A nanobody against a DUF3343 protein, change by change

A glutamine sits in a loop of the DUF3343 domain-containing protein from Tissierellia, and in the starting model a nanobody closed around it from both CDR1 and CDR3. Nearby, CDR3 ran alongside a target strand rich in lysine and arginine, joined to it by backbone hydrogen bonds. Every structure and every effect on binding described here came from computational prediction, and none was measured in a laboratory.

The target sequence: MREEKYYIVILESKNHAVQLIYILENLGYKRFRLISAPCQIRAGCDFGIEFKNLSDLKIIKNETNRLNTKIKGIYSIERKNKKKIIRKLNHLI

The starting nanobody: DVQLVESGGGLVQAGGSLRLSCAASGFTSSTVYTYWGRQAPGKGREWVSGIEAGSGSTAYASSVKGRFTISRDNAKNTLYLQMNNLKPEDTALYYCARTVLVSPGQEEVYELHWGQGTQVTVSS

Folding the sequences together gives this model.
């Protein structure tokens, strides 16, 4: 079944998101996923990294800085009472 | 209270066309985005096309660009998807959805609502 809560970090470009997932996998992390998102808030999809524990944001920030790029957005997604709730958490950038 | 009802699905031969409709009711003016998604057998949900409620800007998944056209009739509160040159890989349950802004401010909160879907089956 789908996780009830997860997080997405949006990067400046598809190329940066692909580079970041490659780096994270090479460092041994298997819990990050490359995704097209958010497709449900505005026209078009960005590319980003899906992860389940907010504590992992630190890992993503460190590797994003090493790539000399910026995080465009941070979101949480959860299913609550059969509704999908998206929170924009840009204060965490 | 809120309701989305899709229609227009069916069985069609490859190369054919279908037009899907989605009638919405019970929604407030807080809608920010409305879109079509699909779910093929044994696969996850895929975003297909959407319209921003304010600007009217549209976007399409690369797999359908040039073949599908999204449109809306605000007076009838209805969303449409014109599907041309259909392929077997377009076979899926098609659903419409709305994203509403329920809490503005520093931490914006959105809710997604979707319908039951309408089946599209494309035979070779």
């Amino acid at each position: 079944m789908r996780e009830e809560k997860y997080y997405i970090v949006i990067l400046e470009s598809k190329n940066h998101a692909v580079q970041l997932i490659y780096i994270l996998e090479n460092l041994g992390y298997k819990r990050f996923r490359l995704i097209s998102a958010p497709c449900q808030i505005r026209a078009g999809c960005d590319f980003g990294i899906e992860f389940k524990n907010l504590s992992d944001l630190k890992i993503i920030k460190n590797e994003t800085n090493r790539l000399n790029t910026k995080i465009k957005g941070i979101y949480s997604i959860e299913r609550k009472n059969k509704k999908k709730i998206i929170r924009k958490l840009n204060h965490l950038i | 209270d809120v309701q989305l009802v899709e229609s227009g699905g069916g069985l069609v031969q490859a190369g054919g066309s279908l037009r899907l409709s989605c009638a919405a009711s019970g929604f407030t003016s807080s809608t920010v985005y409305t879109y079509w998604g699909r779910q093929a057998p044994g696969k996850g949900r895929e975003w297909v096309s959407g319209i921003e409620a304010g600007s009217g800007s549209t976007a399409y998944a690369s797999s359908v660009k040039g073949r599908f056209t999204i449109s809306r009739d605000n007076a009838k509160n209805t969303l449409y998807l014109q599907m041309n040159n259909l392929k077997p890989e377009d076979t899926a349950l098609y659903y419409c959805a709305r994203t509403v802004l329920v809490s503005p401010g520093q931490e914006e909160v959105y809710e997604l609502h979707w319908g039951q879907g309408t089946q599209v089956t494309v035979s070779s």

Residues are numbered sequentially along each chain, without an antibody numbering scheme. The glutamine is target Q40, its loop spans C39 to C45, and the strand runs from K83 to K88. Each mutant made a single change to the incumbent, the best design up to that point, and was compared with it.

Mutant 1. The change T99->V fell in the binder's CDR3, where threonine had made a hydrogen bond to the backbone of target Q40. After T99->V, the binder was predicted to hold on to the target far more loosely than the incumbent did. The mutant could not be placed on the target with confidence, so its contacts are unknown. Valine is nearly the shape of threonine but has a methyl in place of the hydroxyl, which suggests that the hydrogen bond was what mattered. T99 stayed.

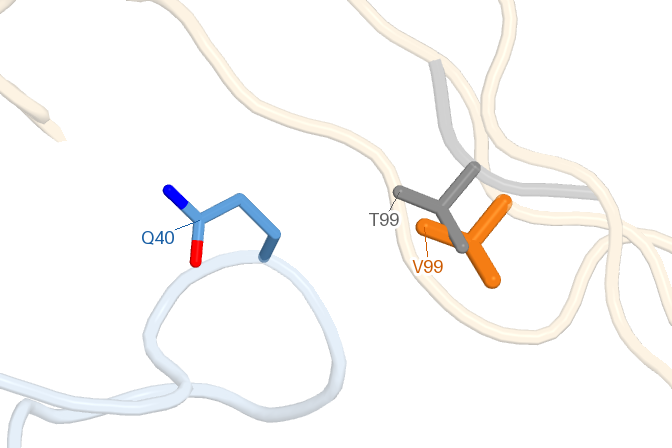
T99->V beside target Q40, with the old side chain in gray, the new one in orange and the target in blue. Here and below, any dashes link polar atoms that lie close in one sampled model; the text follows the consensus of the predictions, so the two can differ.

Mutant 2. In CDR2, E52->F replaced a glutamate that lay against target R42 and A43 and hydrogen-bonded to the A43 backbone. The predicted interaction between the target and this mutant suffered. No reliable pose emerged, which leaves any explanation tentative, but a phenyl ring can supply neither that hydrogen bond nor a negative charge beside the arginine. The change was dropped.

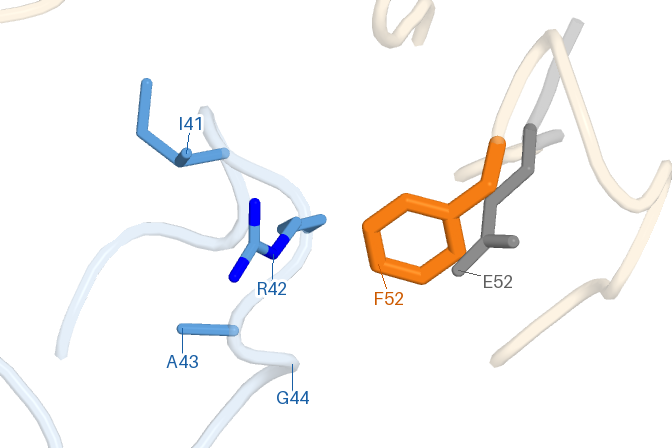
E52->F with target residues I41, R42, A43 and G44.

Mutant 3. Also in CDR2, S57->K lengthened a serine that had only grazed target A43. The computed verdict on binding was favorable. The lysine rested against A43, although it also brought its positive charge near target R42. The added packing from its long hydrocarbon stem probably outweighed the repulsion. This mutant became the incumbent.

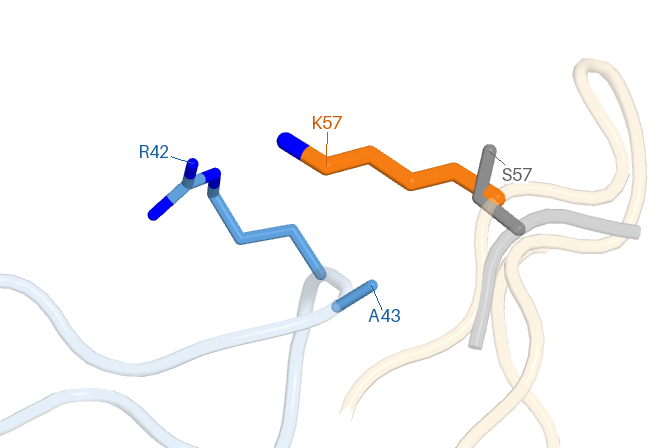
S57->K with target residues R42 and A43.

Mutant 4. The change Y33->E removed a CDR1 tyrosine that had stretched across target Q40, I41, R42 and A43 and hydrogen-bonded to the R42 backbone. The prediction flagged it as probably looser than the incumbent. The nanobody adopted a different pose, in which E33 touched target K14 and F47 and formed a salt bridge with K14. The broad ring had likely helped to seat the binder on the loop, and an ion pair elsewhere did not appear to compensate. Y33 was retained.

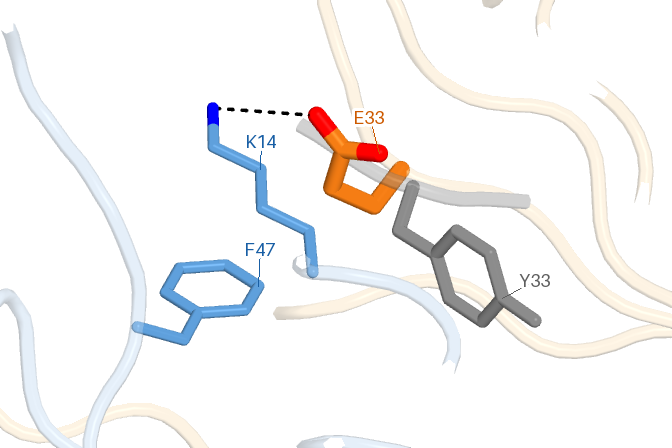
Y33->E with target K14 and F47, the old binder laid onto the new pose.

Mutant 5. With E52->Y, the binder glutamate that touched target R42 and bonded to the backbone of A43 gave way to a ring bearing a hydroxyl. The modelled result was a worse binder. Y52 still lay against R42 but lost both the contact and the hydrogen bond with A43. Binder K57 also left A43, and binder W47 lost its hydrogen bond to the backbone of target C39, while binder W114 picked up target K82. The bulky ring seems to have disturbed the fit along the loop, and E52 stayed.

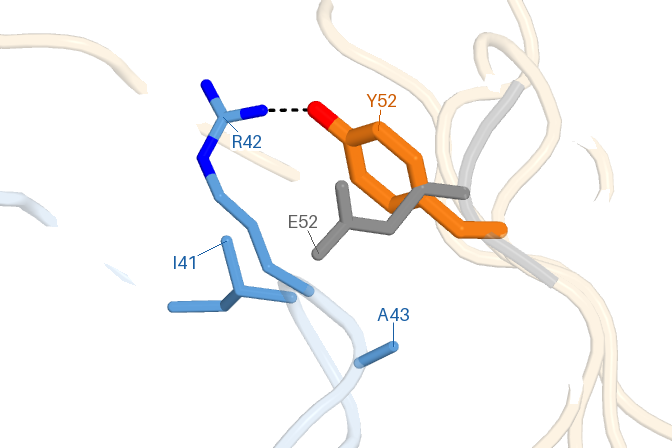
E52->Y with target residues I41, R42 and A43.

Mutant 6. In CDR3, L112->Y enlarged a leucine that touched target Q40, K84 and I86 and shared a backbone hydrogen bond with K84. After this change, the binder was expected to grip the target more loosely than the incumbent did. The tyrosine kept Q40, K84 and the backbone bond but lost I86. Elsewhere, binder W47 lost its bond to target C39, K57 came off target A43 and W114 came off target K84, although binder Y33 gained contact with C39. The ring may have been too large for a spot between the target's loop and strand. It was not carried forward.

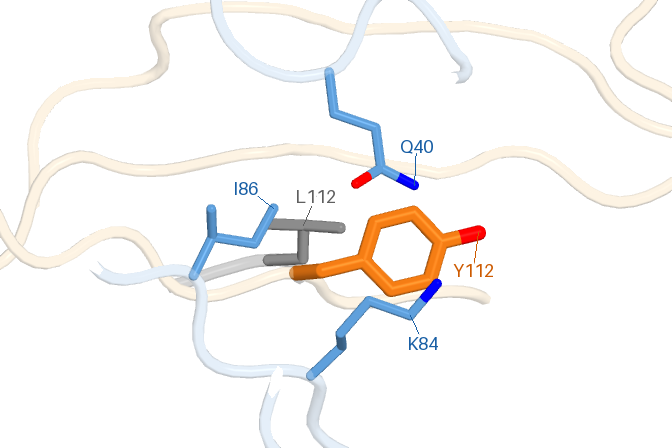
L112->Y with target residues Q40, K84 and I86.

Mutant 7. The change Y35->P put proline in place of a CDR1 tyrosine that had leaned on target Q40. The modelled interaction with the target suffered badly. The binder moved to another pose, where P35 merely brushed target V18. Proline has no aromatic ring to offer Q40, and it restricts the backbone and lacks an amide hydrogen, so lost packing and local distortion could each have contributed. The incumbent stood.

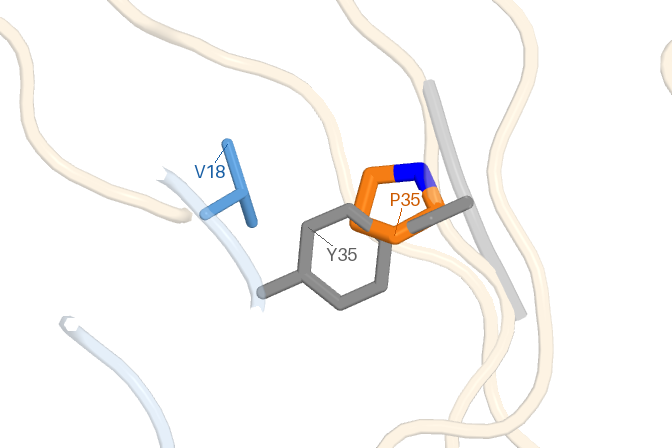
Y35->P with target V18, the old binder laid onto the new pose.

Mutant 8. With L112->V, the binder leucine that contacted target Q40, K84 and I86 became one carbon shorter. Here the predicted verdict on binding was strongly favorable. Valine gave up Q40 and I86 but kept its packing and backbone hydrogen bond with K84. Next to it, binder H113 settled against target K83, and binder W114 against K82 and K83, while binder E107 slipped away from target L89. Valine branches close to the backbone and suits an extended strand, and its smaller size may have let its neighbors draw closer to the target. V112 joined K57 in the new incumbent.

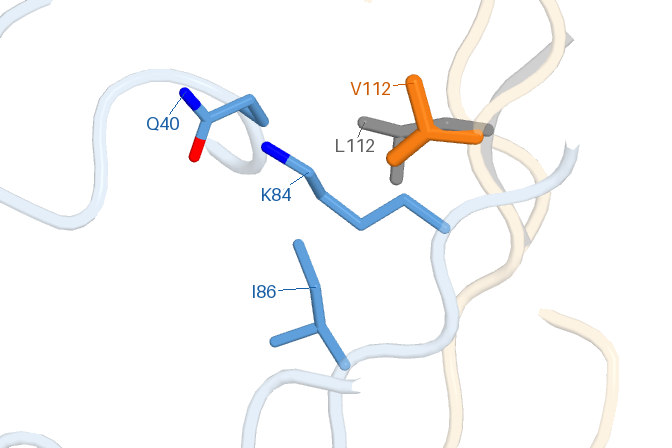
L112->V with target residues Q40, K84 and I86.

Mutant 9. The change Y35->H exchanged the binder tyrosine on target Q40 for a smaller, more polar ring. It was flagged in the prediction as probably far looser than the incumbent. Histidine still touched Q40, while binder W114 lost target K82 and K83. Those shifts do not readily explain so large a drop. Taken with the proline result, it hints that the position needs the size or chemistry of tyrosine, which was kept.

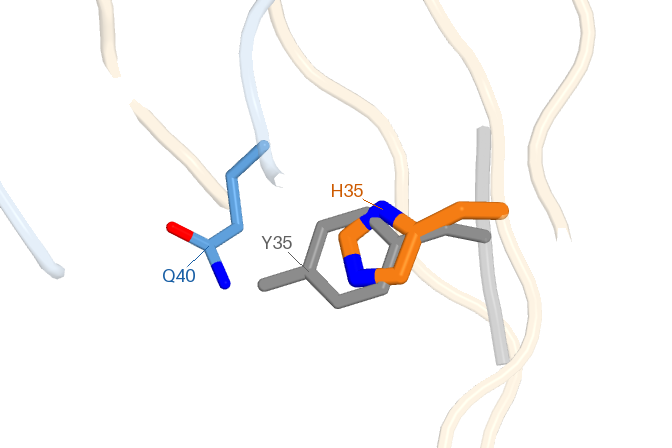
Y35->H with target residue Q40.

Mutant 10. In E52->I, a branched hydrocarbon replaced the binder glutamate that sat against target R42 and A43 and bonded to the A43 backbone. The prediction was a much worse binder. Isoleucine touched A43 without the hydrogen bond and no longer reached R42. Binder K57 lost A43 too, though binder W47 gained target G44 and V112 gained target Q40. Since phenylalanine, tyrosine and isoleucine had all fallen short, the likely requirement was a carboxylate that could accept a backbone hydrogen bond next to an arginine. E52 remained.

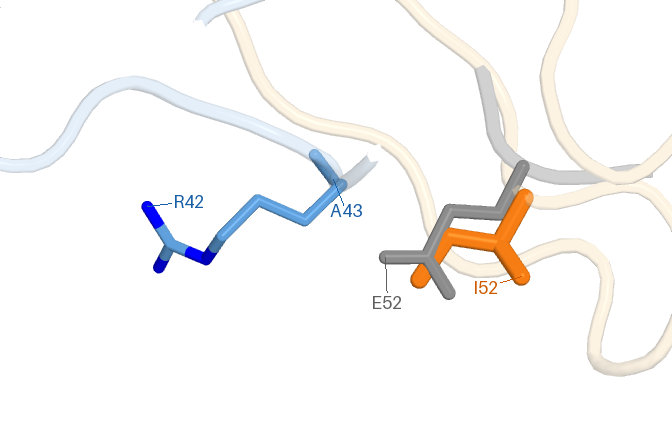
E52->I with target residues R42 and A43.

Mutant 11. In CDR3, E107->D shortened a glutamate that made only glancing contact with target K88 and L89 in the incumbent. After E107->D, the binder was predicted to hold the target more tightly. Aspartate nestled against L89 and H91 and hydrogen-bonded to the backbones of target N90 and H91, as well as to the H91 side chain. Binder Q106 gained a hydrogen bond from its backbone to N90 and a contact with H91, and binder W47 gained target G44. The shorter side chain apparently held the same charge at a better distance for these partners. D107 was carried forward with K57 and V112.

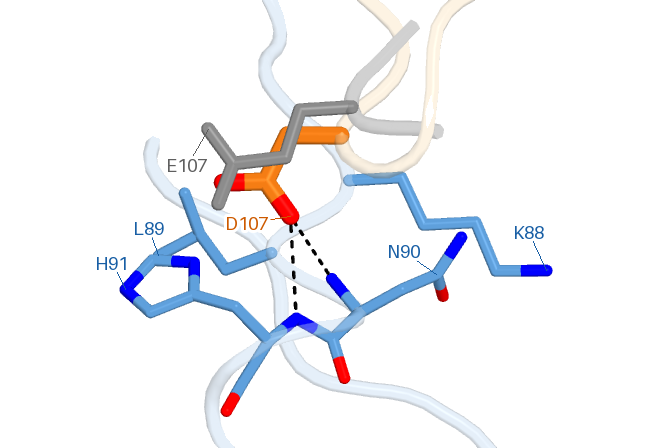
E107->D with target residues K88, L89, N90 and H91.

Mutant 12. The change V112->Y put a large ring where the binder's valine had touched target K84 and paired with its backbone. The computed interaction suffered heavily. Tyrosine preserved those contacts and added target Q40, so lost contacts cannot account for the result. As with the earlier tyrosine at this position, crowding between loop and strand is a plausible cause. V112 stayed.

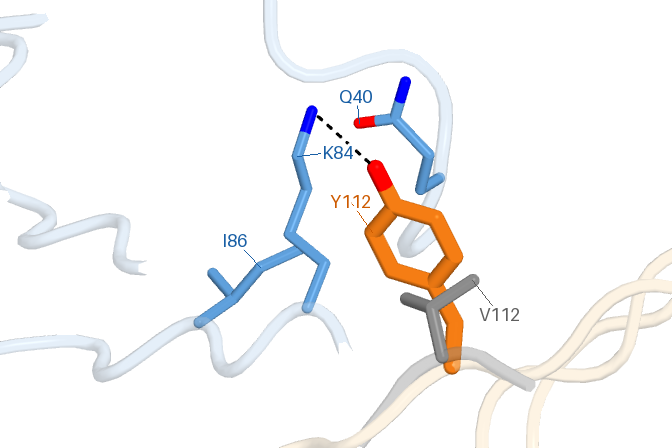
V112->Y with target residues Q40, K84 and I86.

Mutant 13. With D107->N, a neutral amide replaced the binder aspartate that touched target L89 and hydrogen-bonded to N90 and H91. The modelled verdict on binding was unfavorable. Asparagine kept a hydrogen bond to H91 but lost the packing and the bonds to the target backbone, and binder Q106 let go of N90 and H91. New contacts from binder T99 to target I41 and from binder E111 to target K83 did not appear to make up for this. Glutamate had offered the charge and asparagine the length, so the position probably needed both together. The aspartate was kept.

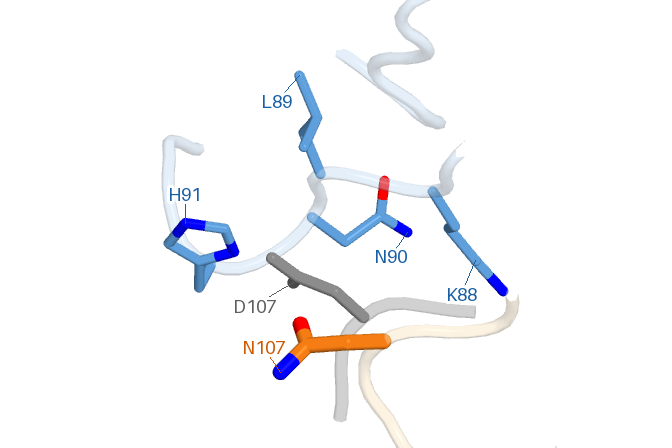
D107->N with target residues K88, L89, N90 and H91.

Mutant 14. The change Q106->V altered a CDR3 glutamine that lay against target H91 and bonded through its own backbone to target N90. The prediction marked it as probably indistinguishable from the incumbent. Valine lost the H91 contact but kept the backbone hydrogen bond, which suggests that the glutamine side chain had contributed little. The incumbent kept Q106.

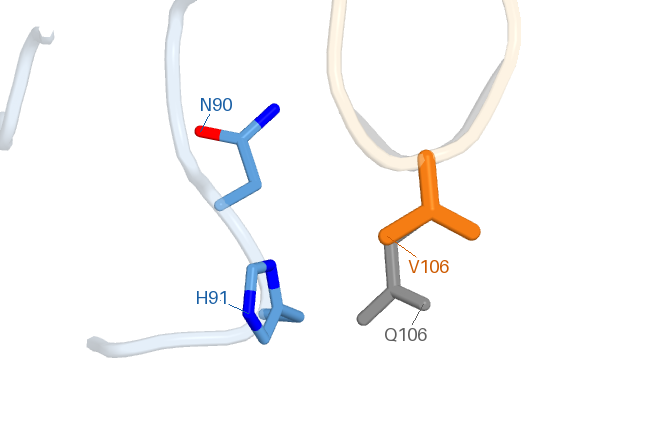
Q106->V with target residues N90 and H91.

Mutant 15. In V112->E, an acid took the place of the binder valine that rested on target K84 and bonded to its backbone. The computed outcome was a far worse binder. Glutamate kept those contacts, reached target Q40 and even formed a salt bridge with K84. Binder Y33 gained a hydrogen bond to the backbone of target C39, but binder W47 lost target G44 and K57 came near the like charge of target R42. Leucine, tyrosine and glutamate all extended to Q40 and all ranked below valine, so a compact, strand-friendly shape seems to have mattered more than charge pairing. The change was discarded.

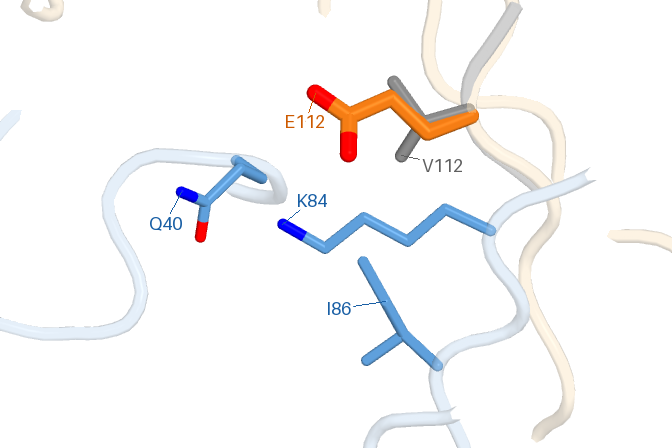
V112->E with target residues Q40, K84 and I86.

Mutant 16. The change V109->I added a carbon to a CDR3 valine that leaned on target R87. After V109->I, the binder was expected to hold on about as tightly as the incumbent did. Isoleucine touched the same arginine and found no new partner, so the extra carbon was presumably tolerated without being used. V109 stayed.

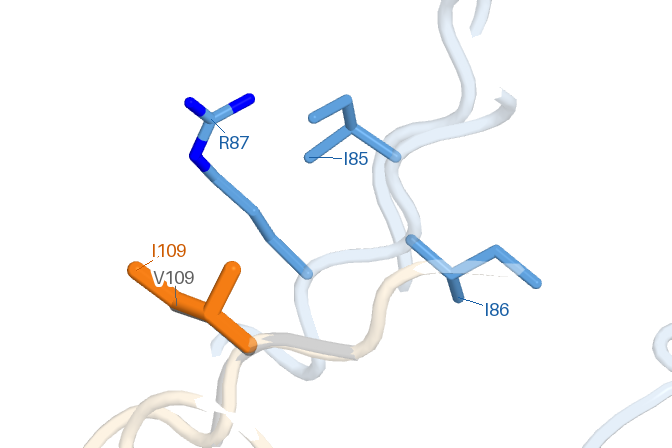
V109->I with target residues I85, I86 and R87.

The best design overall carried S57->K, L112->V and E107->D. It was predicted to bind far better than the starting nanobody, and its interface was modelled with confidence.

Its sequence: DVQLVESGGGLVQAGGSLRLSCAASGFTSSTVYTYWGRQAPGKGREWVSGIEAGSGKTAYASSVKGRFTISRDNAKNTLYLQMNNLKPEDTALYYCARTVLVSPGQDEVYEVHWGQGTQVTVSS

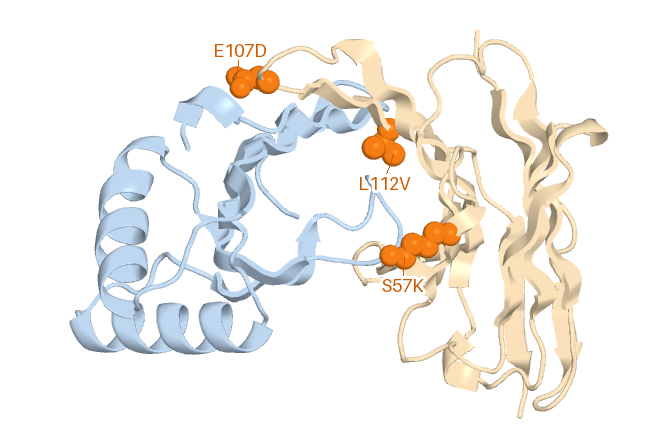
The whole final complex, with the target in pale blue, the binder in pale orange and the side chains that differ from the start as orange spheres.

At the target's Q40 loop, the predictions favored a binder that combined aromatic packing with hydrogen bonds to the backbone. That meant tyrosines at binder positions 33 and 35, the hydroxyl of threonine at 99 for the Q40 backbone, and glutamate at 52 for the A43 backbone. Lysine at 57 was preferred to serine, probably for its reach to A43.

Along the target's strand, the favored design paired backbone to backbone through binder residues 108, 110 and 112, with a compact valine at 112 and with H113 and W114 lying against the target's lysines. Beyond the strand, the predictions preferred a short acid at binder position 107 to engage target N90 and H91. Positions 106 and 109 each tolerated the substitution tried there.

The predictions argued against aromatic or hydrophobic replacements at binder position 52, longer side chains at 112, and giving up the tyrosines at 33 and 35, the hydroxyl at 99 or the charge at 107. Although this site is rich in positive charge, the acids introduced at 33 and 112 formed salt bridges and still weakened predicted binding. The models favored side chains that fit the available space and preserved the hydrogen bonds to the target's backbone.